# A nanobody against the putative addiction module antidote protein from Comamonadaceae, round by round

The target is the putative addiction module antidote protein from Comamonadaceae.

Target sequence: MSRTQTRPFDMANHLASEEEIAEYLRQVLEDGDPAELAGALGDIARARGMTQLARDTGLSRESLYKSLSGERAPNSDTLFKVLHAMGLKLTLAKV

Starting nanobody, with residues numbered sequentially along the chain: DVQLVESGGGLVQPGGSLRLSCAASGRTVGDFNMGWFRQAPGKAREFVVAIKRSGKTKDAVSLEGRFTISRDNAKNTVYLQINSLRPEDTAVYYCASGLGRYSPNPGNPNSVGYWGQGTLVTVSS

The two are predicted to dock like this:
């Protein structure tokens, strides 16, 4: 019999502060991949509360889990609603 | 929990090739950004090559494309193909996974979720 920790990994458990969240998003955004950004927002949403995000965006929890899974890019309407609900905005910088 | 176990290291001649394996347990390798790093004696651990969850790869420019990462999701294994081996490639090679969606970077401890224990590659001079 071996000692094992069997808890599933969840990034939400590593995003306790605004500073950790900001750094996570900064690094994910360097790749410019919308699916990865959506997944990172999903991680943050689970850390902050998916039910609250659903209320703030007007989207169902089921829709948010699907849109923020990171499996594919969400539509832009969903992305901007989620960012706004989290108190975030996108800014542009020259590459 | 996640464990990463490297294998395939050994003694090789200059100009030779070697394939290293990184077997993962506890998580699916396709769900993480994965990377290979190396550490020669007395030097800092340095980046070799990475594969993103998307399948995109990046390699260290100084290694001139001699190092190729690949992933086999069915075997839950990441590979490092090393070609045209040189004595300066002698190092312990480490597999790493990013924490969540981070790309693993030894200079940022929050970016690495798990390290393997390493496998030694020695290139004779």
């Amino acid at each position: 019999m071996s000692r094992t920790q069997t808890r599933p990994f969840d990034m939400a458990n590593h995003l306790a502060s605004e500073e950790e969240i900001a750094e996570y998003l900064r690094q994910v955004l360097e790749d410019g991949d919308p699916a990865e950004l959506a997944g990172a927002l999903g991680d943050i949403a689970r850390a902050r509360g998916m039910t609250q995000l659903a209320r703030d965006t007007g989207l169902s929890r089921e829709s948010l889990y699907k849109s923020l899974s990171g499996e594919r890019a969400p539509n832009s309407d969903t992305l901007f609603k989620v960012l706004h609900a989290m108190g975030l905005k996108l800014t542009l910088a020259k590459v | 929990d996640v464990q990463l176990v490297e294998s395939g290291g050994g003694l090789v001649q200059p100009g030779g090739s070697l394939r290293l394996s990184c077997a993962a347990s506890g998580r699916t390798v396709g769900d993480f950004n994965m990377g290979w790093f190396r550490q020669a004696p007395g030097k800092a651990r340095e980046f070799v090559v990475a594969i993103k969850r998307s399948g995109k790869t990046k390699d260290a420019v100084s290694l001139e494309g001699r190092f190729t990462i690949s992933r086999d999701n069915a075997k839950n294994t990441v590979y490092l193909q090393i070609n045209s081996l040189r004595p300066e490639d002698t190092a312990v090679y480490y597999c790493a996974s990013g924490l969540g969606r981070y790309s693993p970077n030894p200079g940022n401890p929050n970016s690495v979720g798990y390290w393997g224990q390493g496998t030694l590659v020695t290139v004779s001079s």

Everything below, structures and shifts in binding alike, comes from computation, and none of it has been measured.

## 1. R27Y/Y102T/Y114A

Problem. Take R27 in CDR1, with Y102 and Y114 in CDR3. Should we expect R27Y/Y102T/Y114A to leave binding to the target intact, or change it?

Solution. Change it, much for the better, by prediction. R27 rests only on the target's F9, whereas Y27 covers R7, P8 and F9. Neighbouring G26 and T28 gain backbone hydrogen bonds with R7, and T28 also bonds to T6. T102 keeps Y102's contacts with Y24 and Q27 but gives up M11, and position 114 has no steady contact either way. An aromatic ring probably suits the R7-P8-F9 stretch better than a charged chain, though three changes share the credit. All three pass into the new parent sequence.

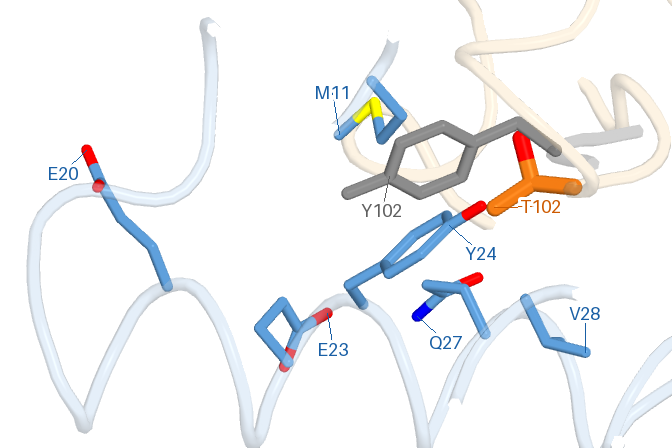
Close-up of Y102T, with the old side chain in gray, the new one in orange and target residues M11, E20, E23, Y24, Q27 and V28 in blue. Dashes in these pictures mark polar contacts in a single prediction; only those that persist from model to model count as bonds in the text.

## 2. Y27G/D31G/G100V

Problem. Two CDR1 side chains shrink to glycine, and a CDR3 glycine becomes valine. Where does the Y27G/D31G/G100V variant stand relative to the parent sequence in binding the target?

Solution. Far behind it, according to the prediction. In the parent, Y27 covers R7, P8 and F9 of the target, the binder's D31 touches F9 and hydrogen-bonds to its backbone, and G100 only grazes F9, M11 and Y24. The variant has no pose we can trust, so its new contacts can't be read. Glycine has no side chain to replace what Y27 and D31 offer, which may be part of the loss. The parent stays.

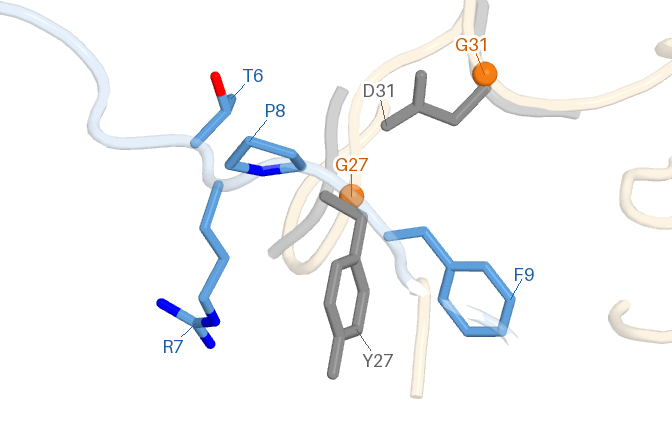
Close-up of Y27G and D31G, the variant laid onto the earlier design's pose, with target residues T6, R7, P8 and F9.

## 3. K56N/N110F

Problem. K56 is in CDR2 and N110 in CDR3. If the binder carried K56N/N110F, would its binding to the target get stronger?

Solution. Yes, it is predicted to get stronger. N110 hydrogen-bonds to the target's E23 and lies against it. F110 drops that bond but spreads over E20, E23 and Y24, while N108 picks up a hydrogen bond to E23. There is a price in CDR1, where T28 loses its backbone bond with R7 and the binder's D31 lets go of F9. The larger aromatic surface at 110 plausibly outweighs this. Position 56 has no steady contact before or after, so its share is unknown. Both changes join the parent sequence.

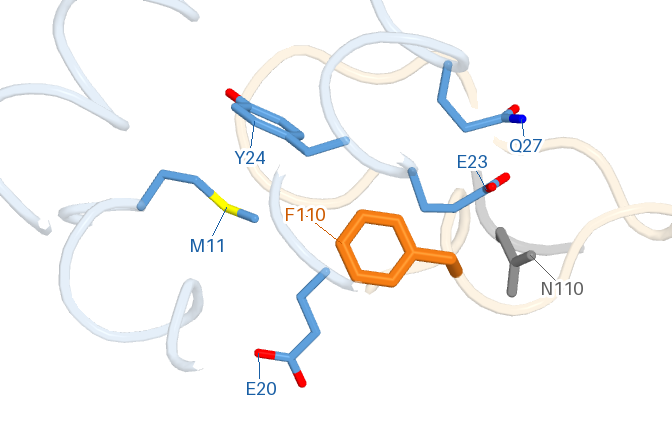
Close-up of N110F, with target residues M11, E20, E23, Y24 and Q27.

## 4. F32P/T102M

Problem. F32 sits in CDR1 and T102 in CDR3. Should we expect F32P/T102M to leave binding to the target intact, or change it?

Solution. Change it, and much for the worse, the model predicts. In the parent, F32 lies on the target's F9, and T102 rests on Y24 and Q27. No dependable pose emerges for the variant, so we can't see which contacts fail. Proline lacks the aromatic ring that F32 sets against F9, a likely contributor, but the two changes can't be separated. Neither is kept.

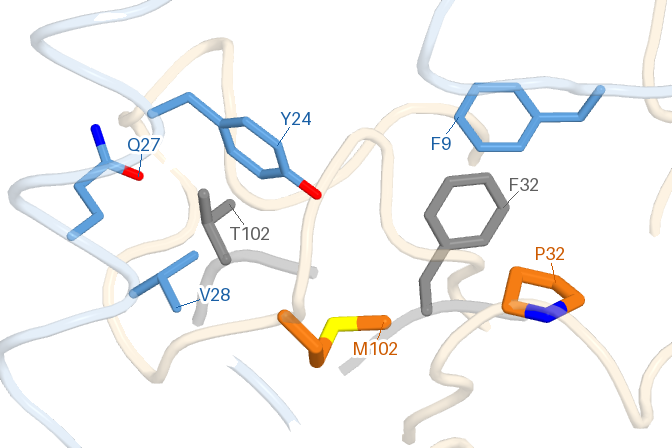
Close-up of T102M and F32P, with target residues F9, Y24, Q27 and V28.

## 5. Y27F/F32T

Problem. Both positions lie in CDR1: one tyrosine loses its hydroxyl, and one phenylalanine becomes a small polar residue. Where does Y27F/F32T stand relative to the parent sequence in binding the target?

Solution. Far behind, by prediction. Y27 loses its hold on R7, P8 and F9 when it becomes F27, and T32 no longer reaches F9. The damage spreads: G26 loses its backbone bond with R7, T28 its bond to T6, and R101 its packing against E36. Threonine is probably too small and too polar to stand in for F32 beside F9. Since both positions changed, we can't say how much the missing hydroxyl matters. The parent is unchanged.

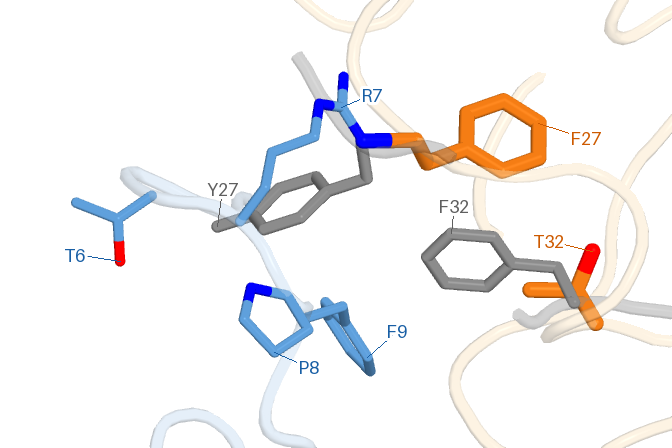
Close-up of Y27F and F32T, with target residues T6, R7, P8 and F9.

## 6. G100P/T102K

Problem. Two CDR3 positions change, one to proline and one to a positively charged lysine. If the binder carried G100P/T102K, would its binding to the target get stronger?

Solution. No, it is expected to weaken greatly. That may surprise you, because the new contacts look generous. P100 rests on F9 and M11, and K102 forms salt bridges with the target's E30 and D31 and a hydrogen bond to the backbone of Q27. Yet K52 loses its own salt bridge with D31, S103 its hydrogen bond there, and R101 its backbone bond to Y24. Perhaps the new charge merely displaces older partners, but the contacts alone don't account for so large a drop. The parent holds.

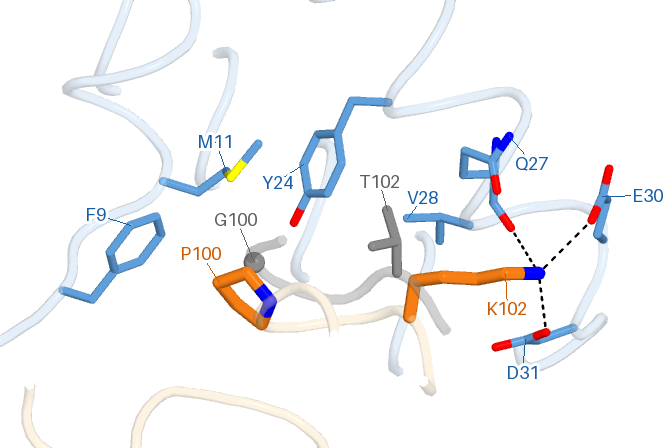
Close-up of T102K and G100P, with target residues F9, M11, Y24, Q27, V28, E30 and D31.

## 7. G26L/F32I

Problem. Here two CDR1 residues become greasy, branched ones. Should we expect G26L/F32I to leave binding to the target intact, or change it?

Solution. Change it, for the worse, in the model's view. L26 keeps the backbone bond that G26 makes with R7, so that link survives. I32, however, has no steady contact where F32 lay on F9, and R101 stops packing against E36. Isoleucine is hydrophobic but not aromatic, which may be why it fails to replace phenylalanine here. The effect of L26 itself stays open. Neither change is adopted.

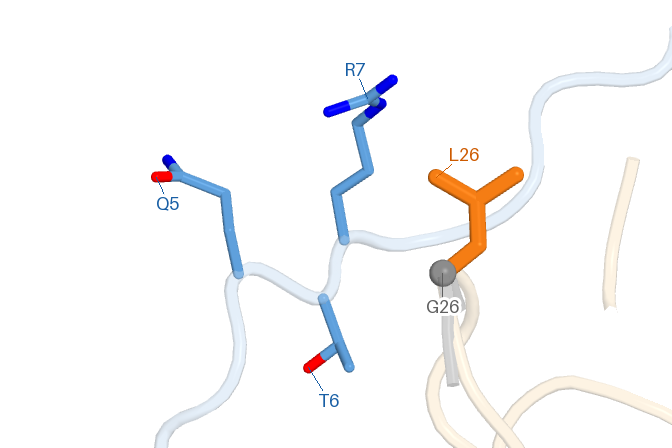
Close-up of G26L, with target residues Q5, T6 and R7.

## 8. Y27W/N108D

Problem. In CDR1 one aromatic residue replaces another, and in CDR3 an asparagine becomes its acidic cousin. Where does Y27W/N108D stand relative to the parent sequence in binding the target?

Solution. Behind it, as predicted. W27 still covers R7 and F9 but leaves P8. N108 hydrogen-bonds to E23 and rests on Q27. D108 stays on Q27 and now bonds to it, but its negative charge sits close to E23, which is also negative. That repulsion is a reasonable suspect, though the tryptophan may share the blame. We go on with the same parent.

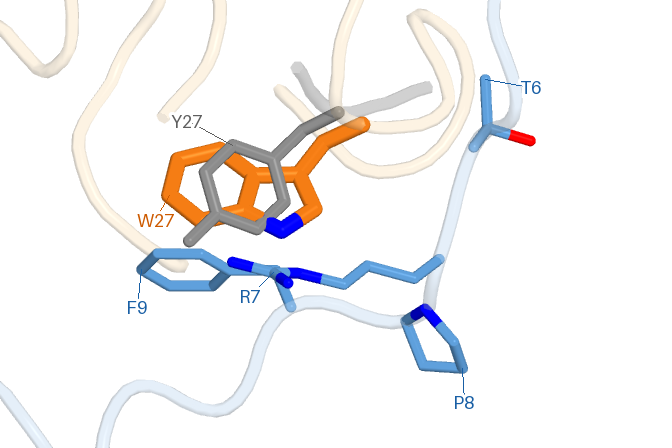
Close-up of Y27W, with target residues T6, R7, P8 and F9.

## 9. F32A/R101K

Problem. F32 in CDR1 is cut back to alanine, and in CDR3 R101 gives way to lysine, another positive residue. If the binder carried F32A/R101K, would its binding to the target get stronger?

Solution. No, a large weakening is predicted. A32 doesn't reach F9. R101 bridges both E36 and D43 and bonds to the backbone of G39, while K101 keeps only the salt bridge with D43, though its own backbone still bonds to Y24. The whole pose shifts, and Y27 comes away from P8 and F9. Same charge, then, but lysine seems unable to serve as many partners as arginine. With F32 also altered, that remains a suspicion. The parent remains.

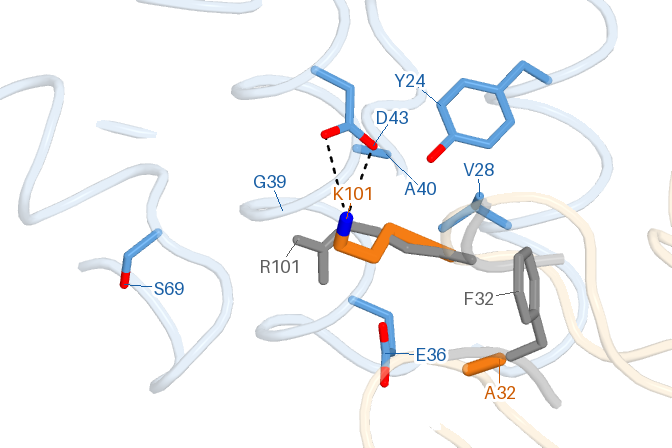
Close-up of R101K and F32A, with target residues Y24, V28, E36, G39, A40, D43 and S69.

## 10. G100S/S111R

Problem. Both positions are in CDR3: a glycine gains a small side chain, and a serine becomes a long, charged arginine. Should we expect G100S/S111R to leave binding to the target intact, or change it?

Solution. Change it, much for the worse, by prediction. In the parent, G100 only brushes F9, M11 and Y24, and S111 rests on Q27. The variant's pose is too uncertain to interpret, so contacts can't explain the result. Arginine is far larger than serine and may not fit at 111, but nothing here isolates it. Both changes are dropped.

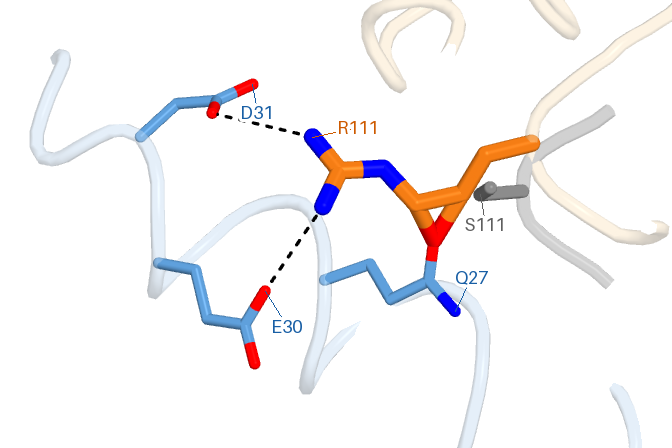
Close-up of S111R, with target residues Q27, E30 and D31.

## 11. G26S/T28V

Problem. These are two modest changes in CDR1. Where does G26S/T28V stand relative to the parent sequence in binding the target?

Solution. Level with it, the prediction says. S26 keeps the backbone bond with R7. V28 can't make T28's side-chain hydrogen bond to T6, but it packs against T6 and forms a backbone bond with R7. The binder's D31 also regains its contacts with F9. Gains and losses seem to cancel. With no advantage shown, the parent sequence stays as it is.

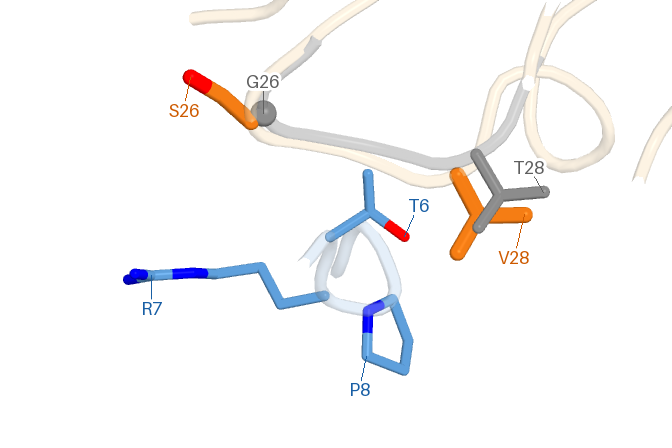
Close-up of G26S and T28V, with target residues T6, R7 and P8.

## 12. Y27R/S111D

Problem. Position 27 in CDR1 returns to its original arginine, and S111 in CDR3 turns acidic. If the binder carried Y27R/S111D, would its binding to the target get stronger?

Solution. No, it would weaken greatly, the model expects. R27 touches only F9, giving up R7 and P8, and D111 loses Q27. S103 drops its bond to the target's D31, and N108 leaves Q27. L99, R101 and F110 find new contacts on F9, Y24 and M11, evidently too little to compensate. Arginine again looks like a poorer cover for this stretch than tyrosine, although D111 may contribute. The parent is kept.

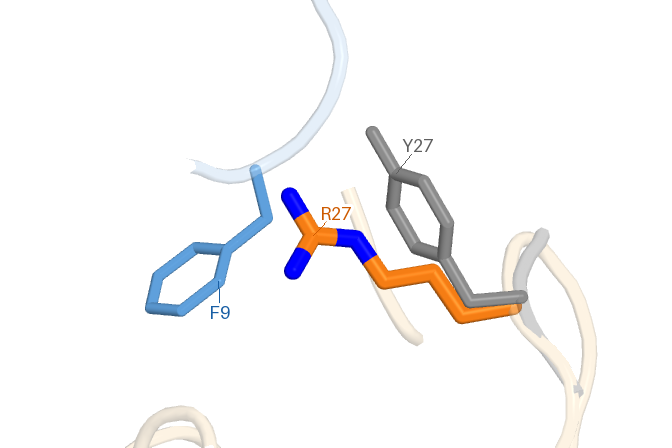
Close-up of Y27R, the old binder laid onto the new pose, with target residue F9.

## 13. F32V/R101I

Problem. F32 in CDR1 becomes valine, and R101 in CDR3 becomes uncharged isoleucine. Should we expect F32V/R101I to leave binding to the target intact, or change it?

Solution. Change it, much for the worse, on the model's reckoning. The parent's R101 has salt bridges with E36 and D43 and a hydrogen bond to the backbone of G39, while F32 covers F9. We get no trustworthy pose for the variant. Still, isoleucine has no charge to offer two acidic residues, which probably hurts. How much V32 adds is unknown. Neither change goes forward.

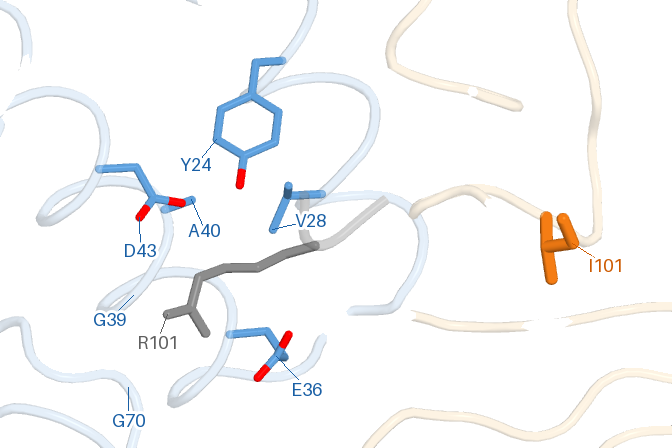
Close-up of R101I, the variant laid onto the earlier design's pose, with target residues Y24, V28, E36, G39, A40, D43 and G70.

## 14. G100R/T102F/F110D

Problem. Three CDR3 positions change at once: glycine to arginine, threonine to phenylalanine, phenylalanine to aspartate. Where does G100R/T102F/F110D stand relative to the parent sequence in binding the target?

Solution. Far behind, by prediction. In the parent, F110 spreads over E20, E23 and Y24, and T102 rests on Y24 and Q27. The variant's pose can't be relied on. An aspartate at 110 would put negative charge where the target already has E20 and E23, a plausible source of trouble, but three changes together leave the blame undivided. The parent survives.

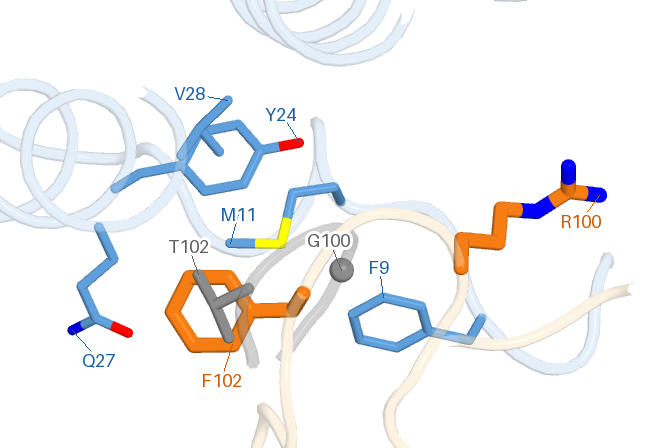
Close-up of T102F and G100R, with target residues F9, M11, Y24, Q27 and V28.

## 15. G26D/L99F

Problem. G26 in CDR1 gains an acidic side chain, and L99 in CDR3 becomes aromatic. If the binder carried G26D/L99F, would its binding to the target get stronger?

Solution. Yes, stronger, the prediction says. L99 rests on M11 alone, while F99 reaches F9, M11 and H14. D26 keeps the backbone bond with R7, and Y27 gains a hydrogen bond to R7. R101 loses its packing on E36. The broader aromatic side chain at 99 is the likeliest help, but D26 arrives with it and may contribute. Both changes enter the parent sequence.

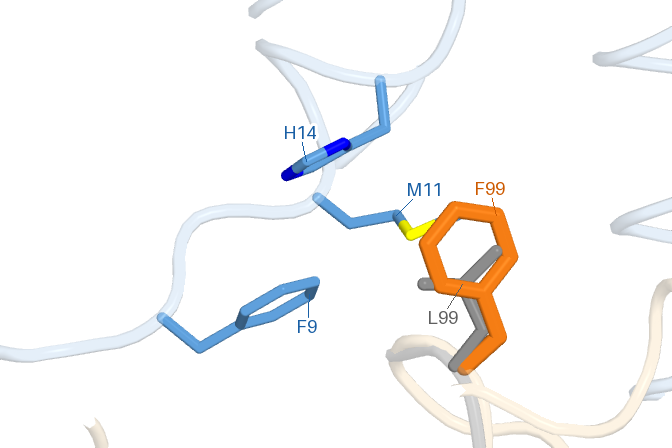
Close-up of L99F, with target residues F9, M11 and H14.

## 16. Y27R/F110N

Problem. Both positions, one in CDR1 and one in CDR3, return to their starting residues. Should we expect Y27R/F110N to leave binding to the target intact, or change it?

Solution. Change it, much for the worse, as modelled. R27 has no steady contact, where Y27 covers R7, P8 and F9 and bonds to R7. N110 only grazes E23 and Q27, where F110 spreads over E20, E23 and Y24. D26 and T28 lose their bonds to R7 and T6, and N76 in the framework leaves T4. A positive arginine beside the target's positive R7 is an unpromising pairing, though the losses at 110 count too. The parent sequence is not altered.

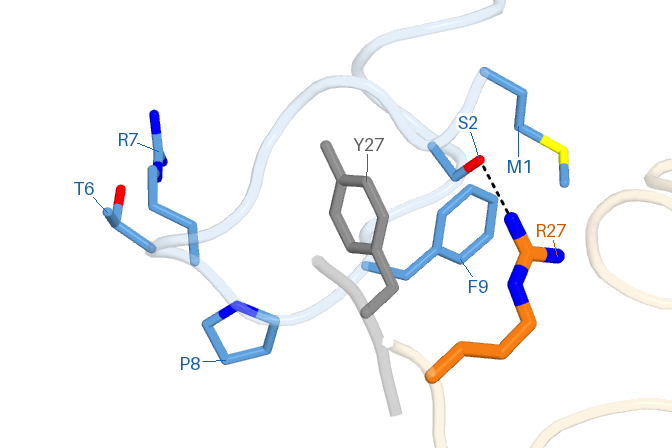
Close-up of Y27R, with target residues M1, S2, T6, R7, P8 and F9.

## What this target wants from a binder

The best design overall is the round 15 variant, predicted to bind far better than the starting nanobody.

Final sequence: DVQLVESGGGLVQPGGSLRLSCAASDYTVGDFNMGWFRQAPGKAREFVVAIKRSGNTKDAVSLEGRFTISRDNAKNTVYLQINSLRPEDTAVYYCASGFGRTSPNPGNPFSVGAWGQGTLVTVSS

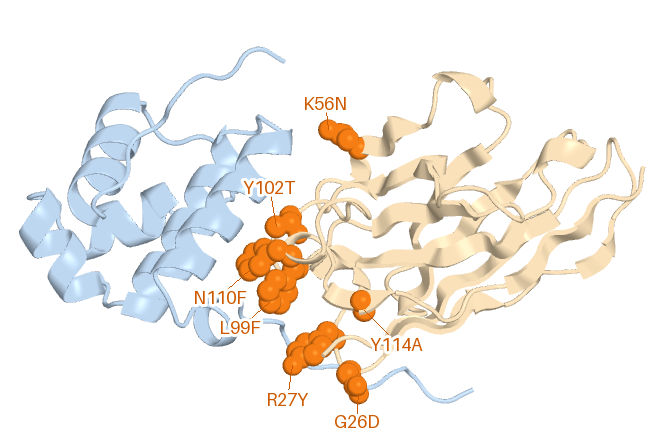
The whole final complex, with the target in pale blue, the binder in pale orange and the side chains that differ from the start as orange spheres.

The predictions favor aromatic residues against the target's R7-P8-F9 stretch and its neighbours: tyrosine at 27, phenylalanine at 32 and phenylalanine at 99. Every replacement of F32 loses, though always beside another change. At 110, phenylalanine over E20, E23 and Y24 looks better than asparagine or aspartate.

The acidic patch calls for positive charge. R101 serves E36 and D43, and neither lysine nor isoleucine holds up in its place, again in paired changes. K52 and R53 form salt bridges with the target's D31 and E36, but they are never varied, so their worth is inferred from contacts alone.

Some positions seem to want restraint. Threonine at 102 and serine at 111 do better than the larger or charged residues tried after them, and every change at G100 accompanies a loss, always in company. Position 26 looks more forgiving, since serine and aspartate both keep its backbone bond.

What to avoid, then? Arginine at 27, near R7; added negative charge at 108 or 110, near E23; and the assumption that more contacts mean better binding, which round 6 contradicts.